The target is a protein from Actinomycetes annotated as recombinase RecA. Its binding site is a mostly helical surface, with nonpolar patches bordered by charged residues and loops.

Target sequence: MTDNIDDIPNDGTVSGGDQNTDVRELADVPSVEVISRAAVMLMSSAAEKLGLSDADPDSSPHRDLDEARRVITALAGLVTASIEYLGPHAGPIREGLQALQRAFREASSHPDEPGKGPGEKYTGPVY

The starting design is a 63-residue minibinder: EDLEEARRRFRESDSVLGKIFGGFFESFYRLLEKTDSPQEREFYSAELEMLADLLREYLRRNQ

Predicted structure:
């Protein structure tokens, strides 16, 4: 009889502990998590497009300032539209955005005028 | 342990990555320490590990 019980493979499958929490439907994910994850993805992409994951960003094969401008602009729009919903994440995400905008200025051979850089139509001037 | 080391490195870093992600890392680290929710803990831990990996790769490439 134990062979028939052993043929039911469910007895050992619950040992993983978090099997019931591995599958979360999007409807059950709080909007602050969705928005925060999107912001991190944009921040990470912007850092890559600035070449900041390489020792010499100016020589990075990932540097693409046109792409960085687009991603930073999208991030600025997201942050501006959602800042009331981000709770404790709002400040740190806004600071990261400012740092990205400054890094973009430093990477540019001809920096934009204050207020004209990526996302500055949403955030105001970044110097 | 691994995250605690990353936290110290972000805090002490003068790098541009530290300026971009340091406050974010600190904020999620403090939230991880305080949360009672298993779902929030998993979310904060995943974000922190991703940022720690970014910093670790940056430091490795600069050695």
């Amino acid at each position: 009889m134990t062979d028939n019980i052993d043929d039911i493979p469910n007895d050992g499958t619950v040992s993983g502990g978090d099997q019931n929490t591995d599958v979360r439907e999007l409807a059950d994910v709080p909007s602050v998590e969705v928005i925060s994850r999107a912001a991190v993805m944009l921040m990470s992409s912007a850092a890559e497009k600035l070449g900041l994951s390489d020792a010499d960003p100016d020589s990075s094969p990932h540097r693409d300032l046109d792409e960085a401008r687009r991603v930073i602009t999208a991030l600025a729009g997201l942050v501006t539209a959602s800042i009331e919903y981000l709770g404790p994440h709002a400040g740190p995400i806004r600071e990261g955005l400012q740092a990205l905008q400054r890094a973009f200025r430093e990477a540019s051979s001809h920096p934009d005028e204050p207020g004209k850089g990526p996302g500055e139509k949403y955030t105001g001037p970044v110097y | 342990e691994d995250l605690e080391e990353a936290r110290r490195r972000f805090r002490e870093s003068d790098s541009v990555l530290g300026k971009i992600f340091g406050g974010f890392f600190e904020s999620f680290y403090r939230l991880l320490e305080k949360t009672d929710s298993p779902q929030e803990r998993e979310f904060y831990s995943a974000e922190l590990e991703m940022l720690a990996d970014l910093l670790r790769e940056y430091l490795r490439r600069n050695q």

The binder faces the site with its second and third helices. Every structure here is a model, and every effect on binding comes from computation rather than experiment.

## Mutant 1

Problem: Binder L17, in helix 2, only grazes target A47 and L52. True or false: changing L to W at position 17 is predicted to cost some binding.

Solution: False; predicted binding improves, and the mutation is kept. W17 rests against target L52 and S53 and hydrogen-bonds to S53. The larger side chain probably reaches this loop more fully.

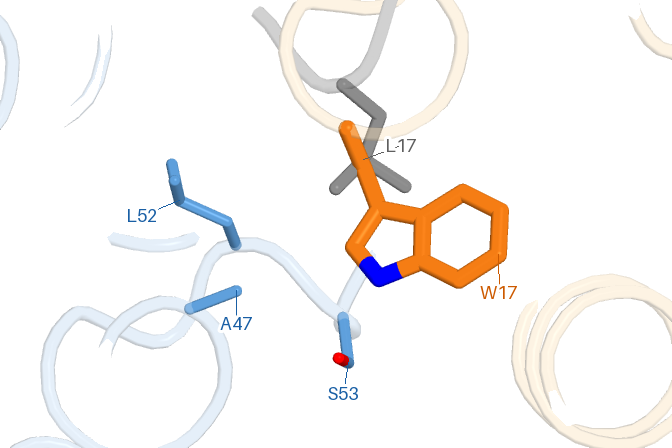
L to W at position 17, with the old side chain gray, the new one orange, and target A47, L52 and S53 blue. Dashes in these pictures mark polar contacts in a single prediction; the text counts only contacts that most of the models share.

## Mutant 2

Problem: Binder F21, in helix 2, lies against target M43, S44 and A47. Is there any predicted penalty for F to W at position 21?

Solution: Essentially none, and no bonus either, so F21 stays. W21 contacts target V40, M43 and S44, apparently trading one nonpolar contact for another.

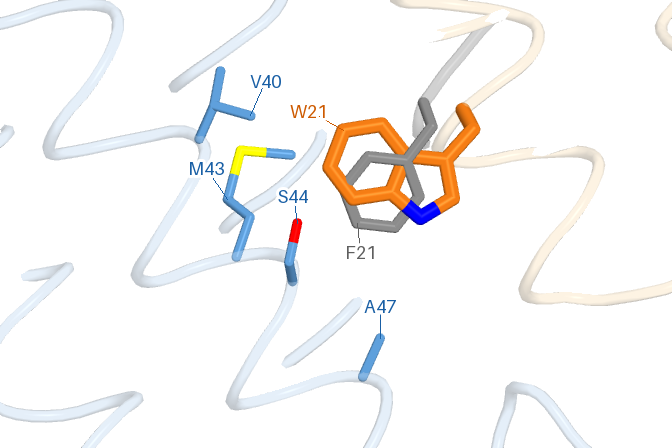
F to W at position 21, beside target V40, M43, S44 and A47.

## Mutant 3

Problem: Binder I20, in helix 2, nestles against target G96, A99 and L100. Which way does I to Q at position 20 shift predicted affinity?

Solution: Sharply downward, so I20 stays. The mutant cannot be placed reliably on the target. A polar amide probably suits this nonpolar patch poorly.

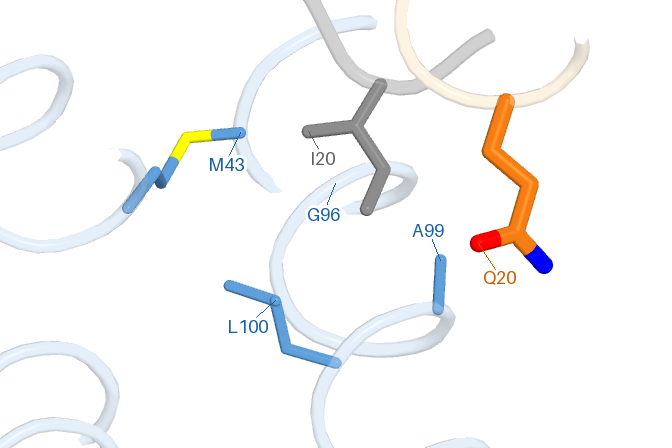
I to Q at position 20, beside target G96, A99 and L100.

## Mutant 4

Problem: Binder F21 touches target M43, S44 and A47. Does F to Y at position 21 undermine the best design so far?

Solution: Yes, predicted binding falls steeply, and F21 stays. Y21 hydrogen-bonds to the side chain and backbone of target S44. Accommodating its hydroxyl seems to cost packing that these bonds cannot repay.

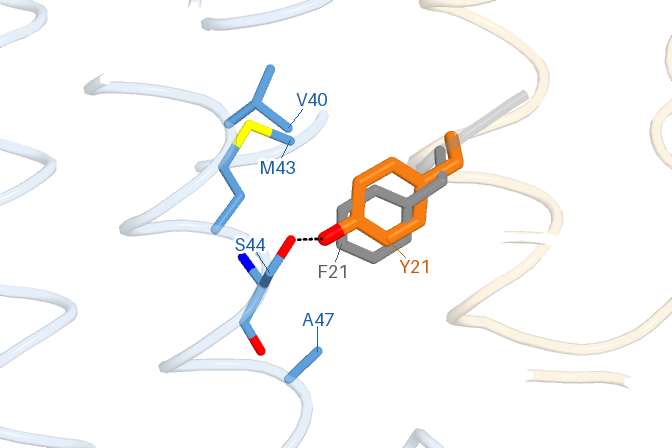
F to Y at position 21, beside target M43, S44 and A47.

## Mutant 5

Problem: Binder S27, in helix 2, skims target P88, H89 and P92. In helix 3, E40 sits near the like-charged target E33, and E47 forms a salt bridge with target R37. Do S to D at position 27, E to M at position 40 and E to R at position 47 together enhance binding?

Solution: No, they greatly reduce predicted binding and are dropped. No dependable pose emerges. R47 might repel target R37, but the effects of the mutations cannot be separated.

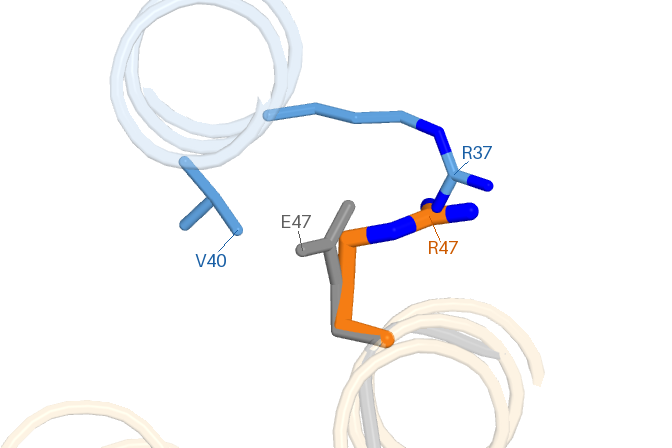
E to R at position 47, laid onto the earlier design's pose beside target R37 and V40.

## Mutant 6

Problem: Binder S27 has only glancing contact with target P88, H89 and P92. True or false: S to Q at position 27 is predicted to cost binding.

Solution: False; modelled binding is about the same, and S27 stays. Q27 leans on target P92, while binder W17 loses its hydrogen bond to target S53. These changes may offset each other, or both may matter little.

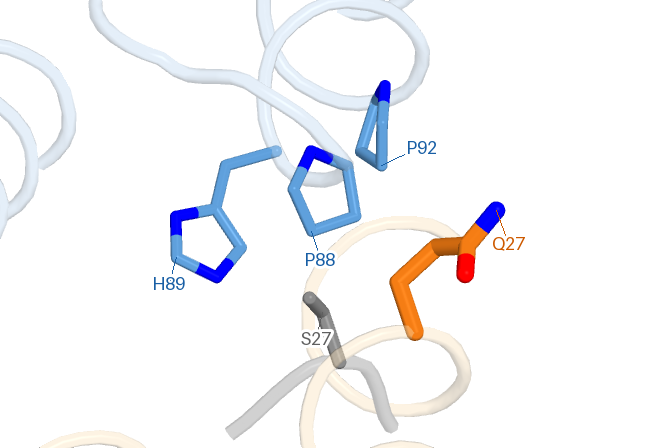
S to Q at position 27, beside target P88, H89 and P92.

## Mutant 7

Problem: Binder R61, in helix 3, forms salt bridges with target E48 and D54 and touches S53. Is any penalty expected from R to Y at position 61?

Solution: Yes, a large predicted penalty, so R61 stays. The mutant's placement is uncertain. Uncharged tyrosine cannot form those salt bridges, which likely explains the loss.

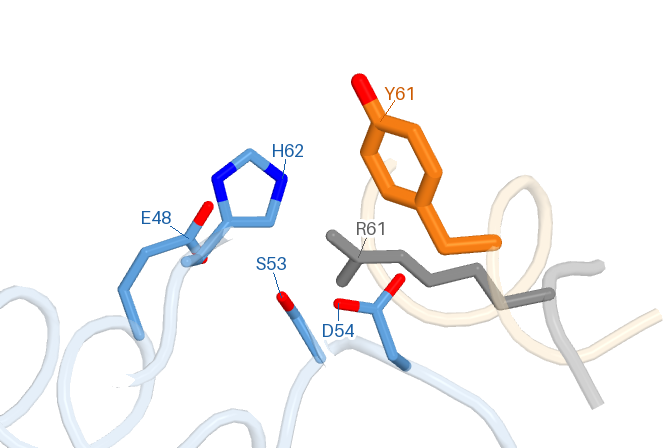
R to Y at position 61, beside target E48, S53, D54 and H62.

## Mutant 8

Problem: Binder E1, in a loop, has no lasting target contact. F24, in helix 2, covers target V40, M43, P92 and I93, and F43, in helix 3, meets target E33. Predict how affinity shifts with E to M at position 1, F to V at position 24 and F to E at position 43.

Solution: Upward; computed affinity rises greatly, and all three are carried forward. Binder M1 still has no steady partner, V24 touches target M43 and P92, and E43 hydrogen-bonds to target H89. Binder F28 and L31 now reach target P92, and S27 hydrogen-bonds to target E95. Binder W17 loses its hold on target S53, and E47 its salt bridge to target R37. A smaller residue at 24 may let helix 2 settle closer, but no single mutation can be credited.

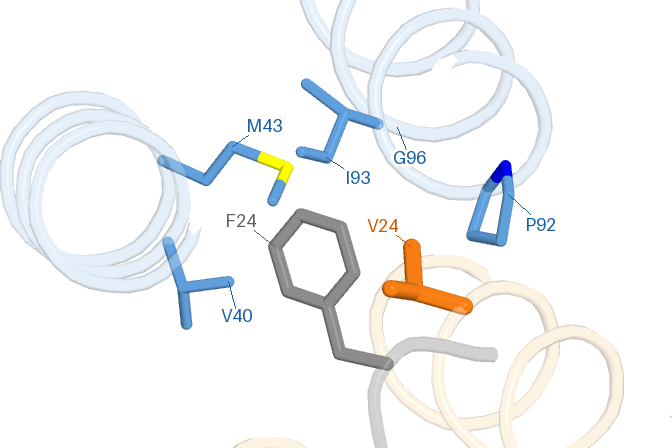
F to V at position 24, beside target V40, M43, P92 and I93.

## Mutant 9

Problem: Binder L31, in helix 2, rests on target P88 and P92. Does L to Y at position 31 undermine the best design so far?

Solution: Yes, predicted binding weakens, so L31 stays. Y31 retains only target P88, and binder S27 loses its hydrogen bond to target E95. The rigid ring may fit the prolines less well than leucine does.

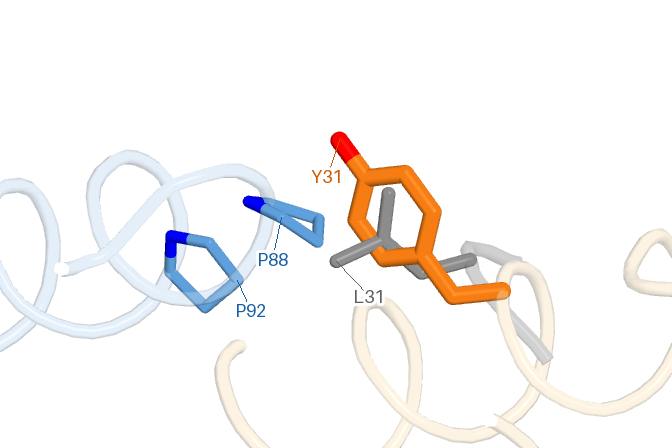
L to Y at position 31, beside target P88 and P92.

## Mutant 10

Problem: Binder L54, in helix 3, touches target S44. Does L to G at position 54 enhance binding?

Solution: No, predicted binding is essentially unaltered, and L54 stays. G54 makes no persistent contact, suggesting that leucine against this small polar residue contributes little.

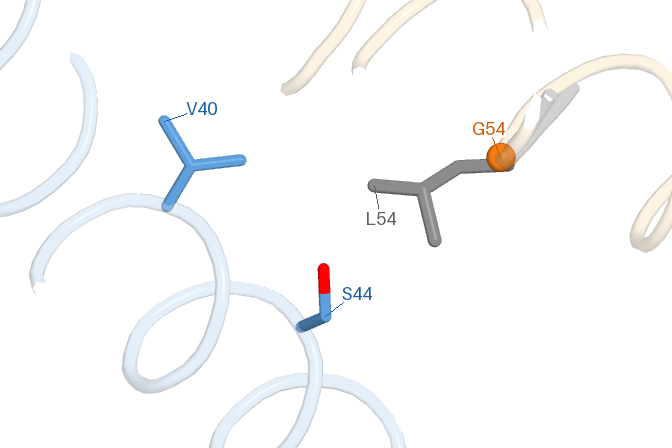
L to G at position 54, beside target V40 and S44.

## Mutant 11

Problem: Binder W17 lies against target L52. True or false: W to V at position 17 is predicted to cost binding.

Solution: True, the predicted loss is large, and W17 stays. V17 still touches target L52, but the interface shifts. Binder F21, V24 and F28 gain contacts with target L100, E95 and V40, respectively, while binder I20, F21 and E47 lose target L100, S44 and S36. Tryptophan's bulk may help seat the whole helix.

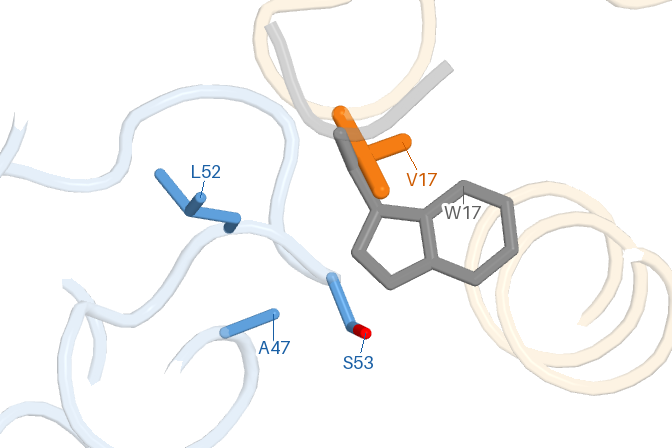
W to V at position 17, beside target A47, L52 and S53.

## Mutant 12

Problem: Binder V24 contacts target M43 and P92. Is there any predicted penalty for V to M at position 24?

Solution: Yes, a plain one, so V24 stays. M24 keeps both contacts and adds target G96, but binder E47 loses target R37 and binder M50 loses target M41. The longer side chain may prop helix 3 away from the surface.

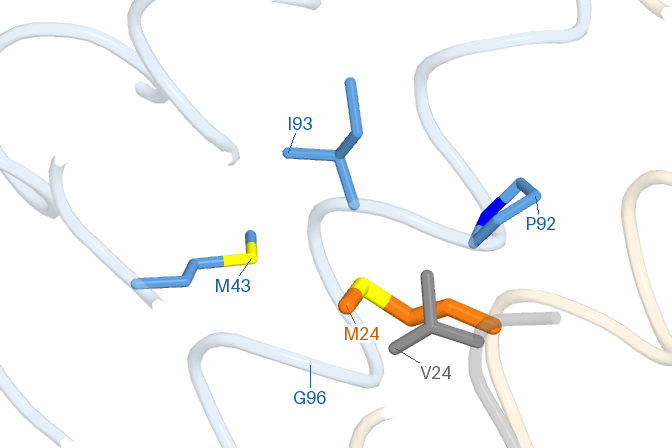
V to M at position 24, beside target M43, P92, I93 and G96.

## Mutant 13

Problem: Binder E43 hydrogen-bonds to target H89. In which direction does E to Y at position 43 move predicted affinity?

Solution: Downward, so E43 stays. Y43 touches target E33, S36 and H89 and hydrogen-bonds to S36, and binder F28 gains target I93. However, binder E47 loses its packing and backbone hydrogen bond with target R37. The ring may make its contacts at a neighbour's expense.

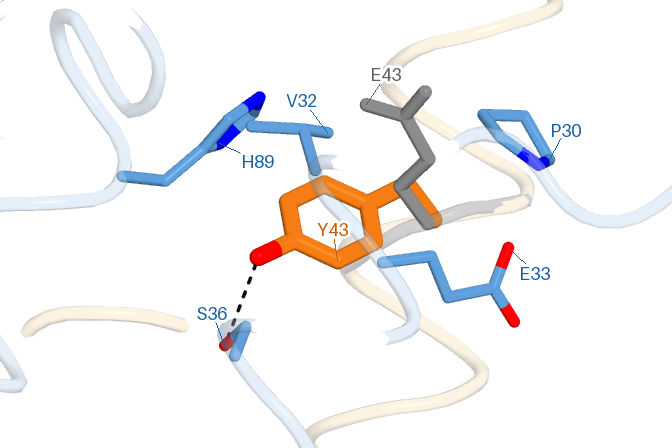
E to Y at position 43, beside target E33, S36 and H89.

## Mutant 14

Problem: Binder V24 sits against target M43 and P92. Does V to A at position 24 undermine the best design so far?

Solution: Yes, modelled binding declines, and V24 stays. A24 only brushes target P92, although binder W17 regains contact with target S53. Alanine seems too small for a space where methionine seems too long.

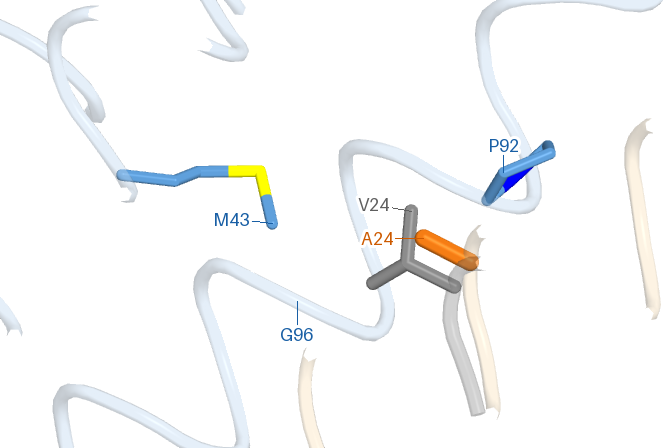
V to A at position 24, beside target M43, P92 and G96.

## Mutant 15

Problem: Binder F21 contacts target M43, S44 and A47; F28, also in helix 2, contacts target H89 and P92; and E40 has no steady partner. Do F to N at position 21, F to L at position 28 and E to T at position 40 enhance binding?

Solution: No, predicted binding drops sharply, and none is kept. The binder adopts a different pose, with N21 lacking stable contact, L28 on target V40 and T40 hydrogen-bonded to target R24. Losing the aromatic rings may unseat helix 2, though each mutation's share is unknown.

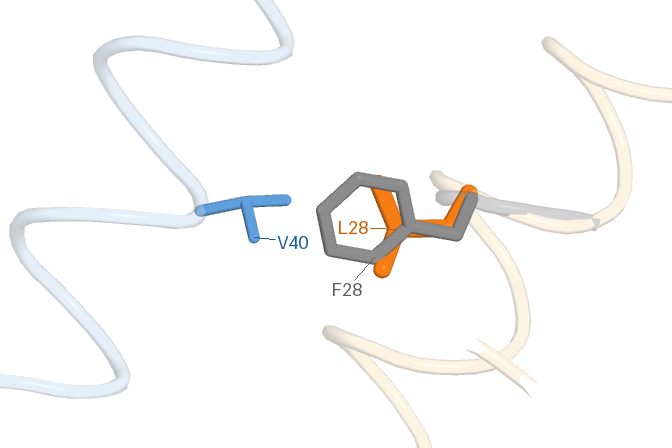
F to L at position 28, with the old binder laid onto the new pose beside target V40.

## Mutant 16

Problem: Binder E47 touches target S36 and R37 and hydrogen-bonds to the R37 backbone. True or false: E to V at position 47 is predicted to cost binding.

Solution: False; predicted binding improves, and the mutation is kept. V47 only skims target S36, R37, V40 and H89, so its own contacts do not explain the gain. Binder F28 gains target I93, and binder E43 gains target P30 and V32, perhaps because a compact, neutral residue lets its neighbours settle.

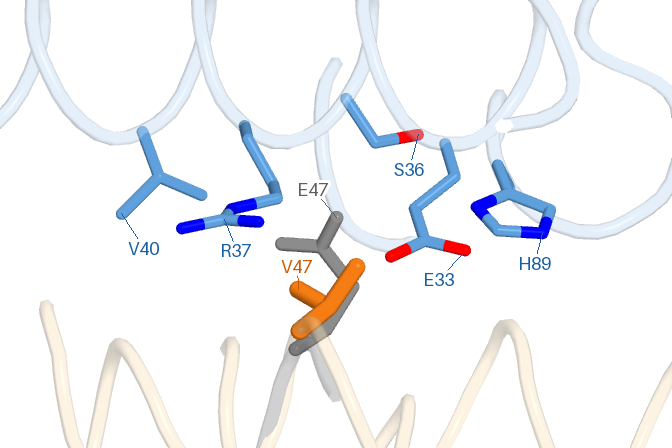
E to V at position 47, beside target S36, R37, V40 and H89.

## Mutant 17

Problem: Binder W17 touches target L52. In helix 3, M50 meets target R37, V40 and M41, and Y58 meets target S53. Is any penalty expected from W to M at position 17, M to A at position 50 and Y to T at position 58?

Solution: Yes, a predicted penalty, so none is kept. M17 contacts target A47, L52 and S53, but A50 has no steady contact and T58 hardly reaches target S53. Binder I20 loses target L100, R61 its salt bridge to target D54, and N62 its hydrogen bond to the target A55 backbone. The combined loss of bulk may loosen the interface.

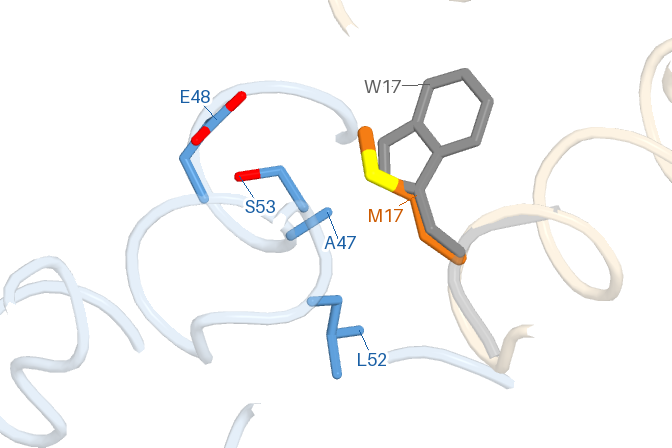
W to M at position 17, beside target A47, E48, L52 and S53.

## Mutant 18

Problem: Binder M50 lies across target R37, V40 and M41. Which way does M to Q at position 50 shift predicted affinity?

Solution: Neither way appreciably, so M50 stays. Q50 still touches target R37 and V40 and hydrogen-bonds to the R37 backbone. That bond may make up for losing target M41.

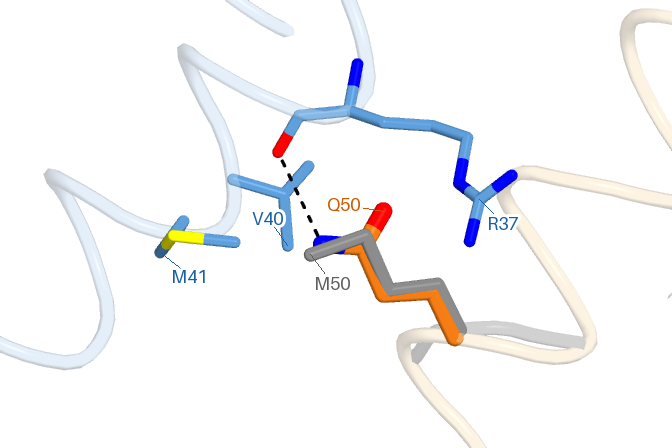
M to Q at position 50, beside target R37, V40 and M41.

## What the target wants

The best design overall is mutant 16, predicted to bind far better than the start. It carries E to M at position 1, L to W at position 17, F to V at position 24, F to E at position 43 and E to V at position 47.

Final sequence: MDLEEARRRFRESDSVWGKIFGGVFESFYRLLEKTDSPQEREEYSAVLEMLADLLREYLRRNQ

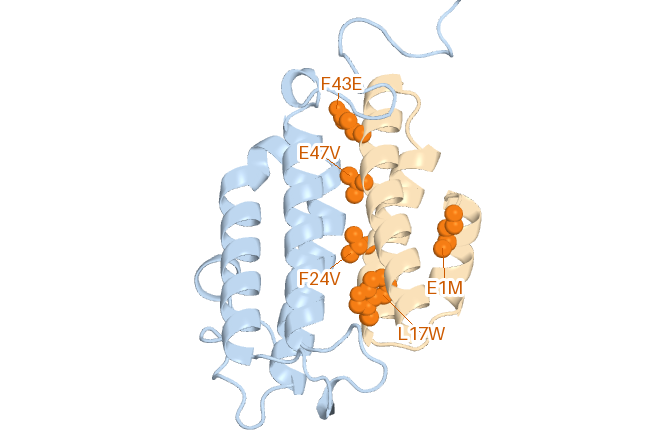
The final complex, with the target pale blue, the binder pale orange and side chains that differ from the start as orange spheres.

The predictions favor a nonpolar face on binder helix 2: bulky W17 on target L52, aliphatic I20 on target A99 and L100, and F or W at 21 on target M43 and S44. Around target P92, they favor medium-sized V24 alongside F28 and L31, although F28 is never varied alone.

On helix 3, they favor positively charged R61 beside target E48 and D54, valine over glutamate at 47, and glutamate over tyrosine at 43. Elsewhere the binder has some freedom, tolerating glutamine at 27 or 50 and glycine at 54.

The models argue against a polar residue at 20, tyrosine at 21, 31 or 61, a small residue at 17, and either lengthening or trimming V24. They favor side chains that preserve the fit of both helices over those that gain local contacts while disturbing their neighbours.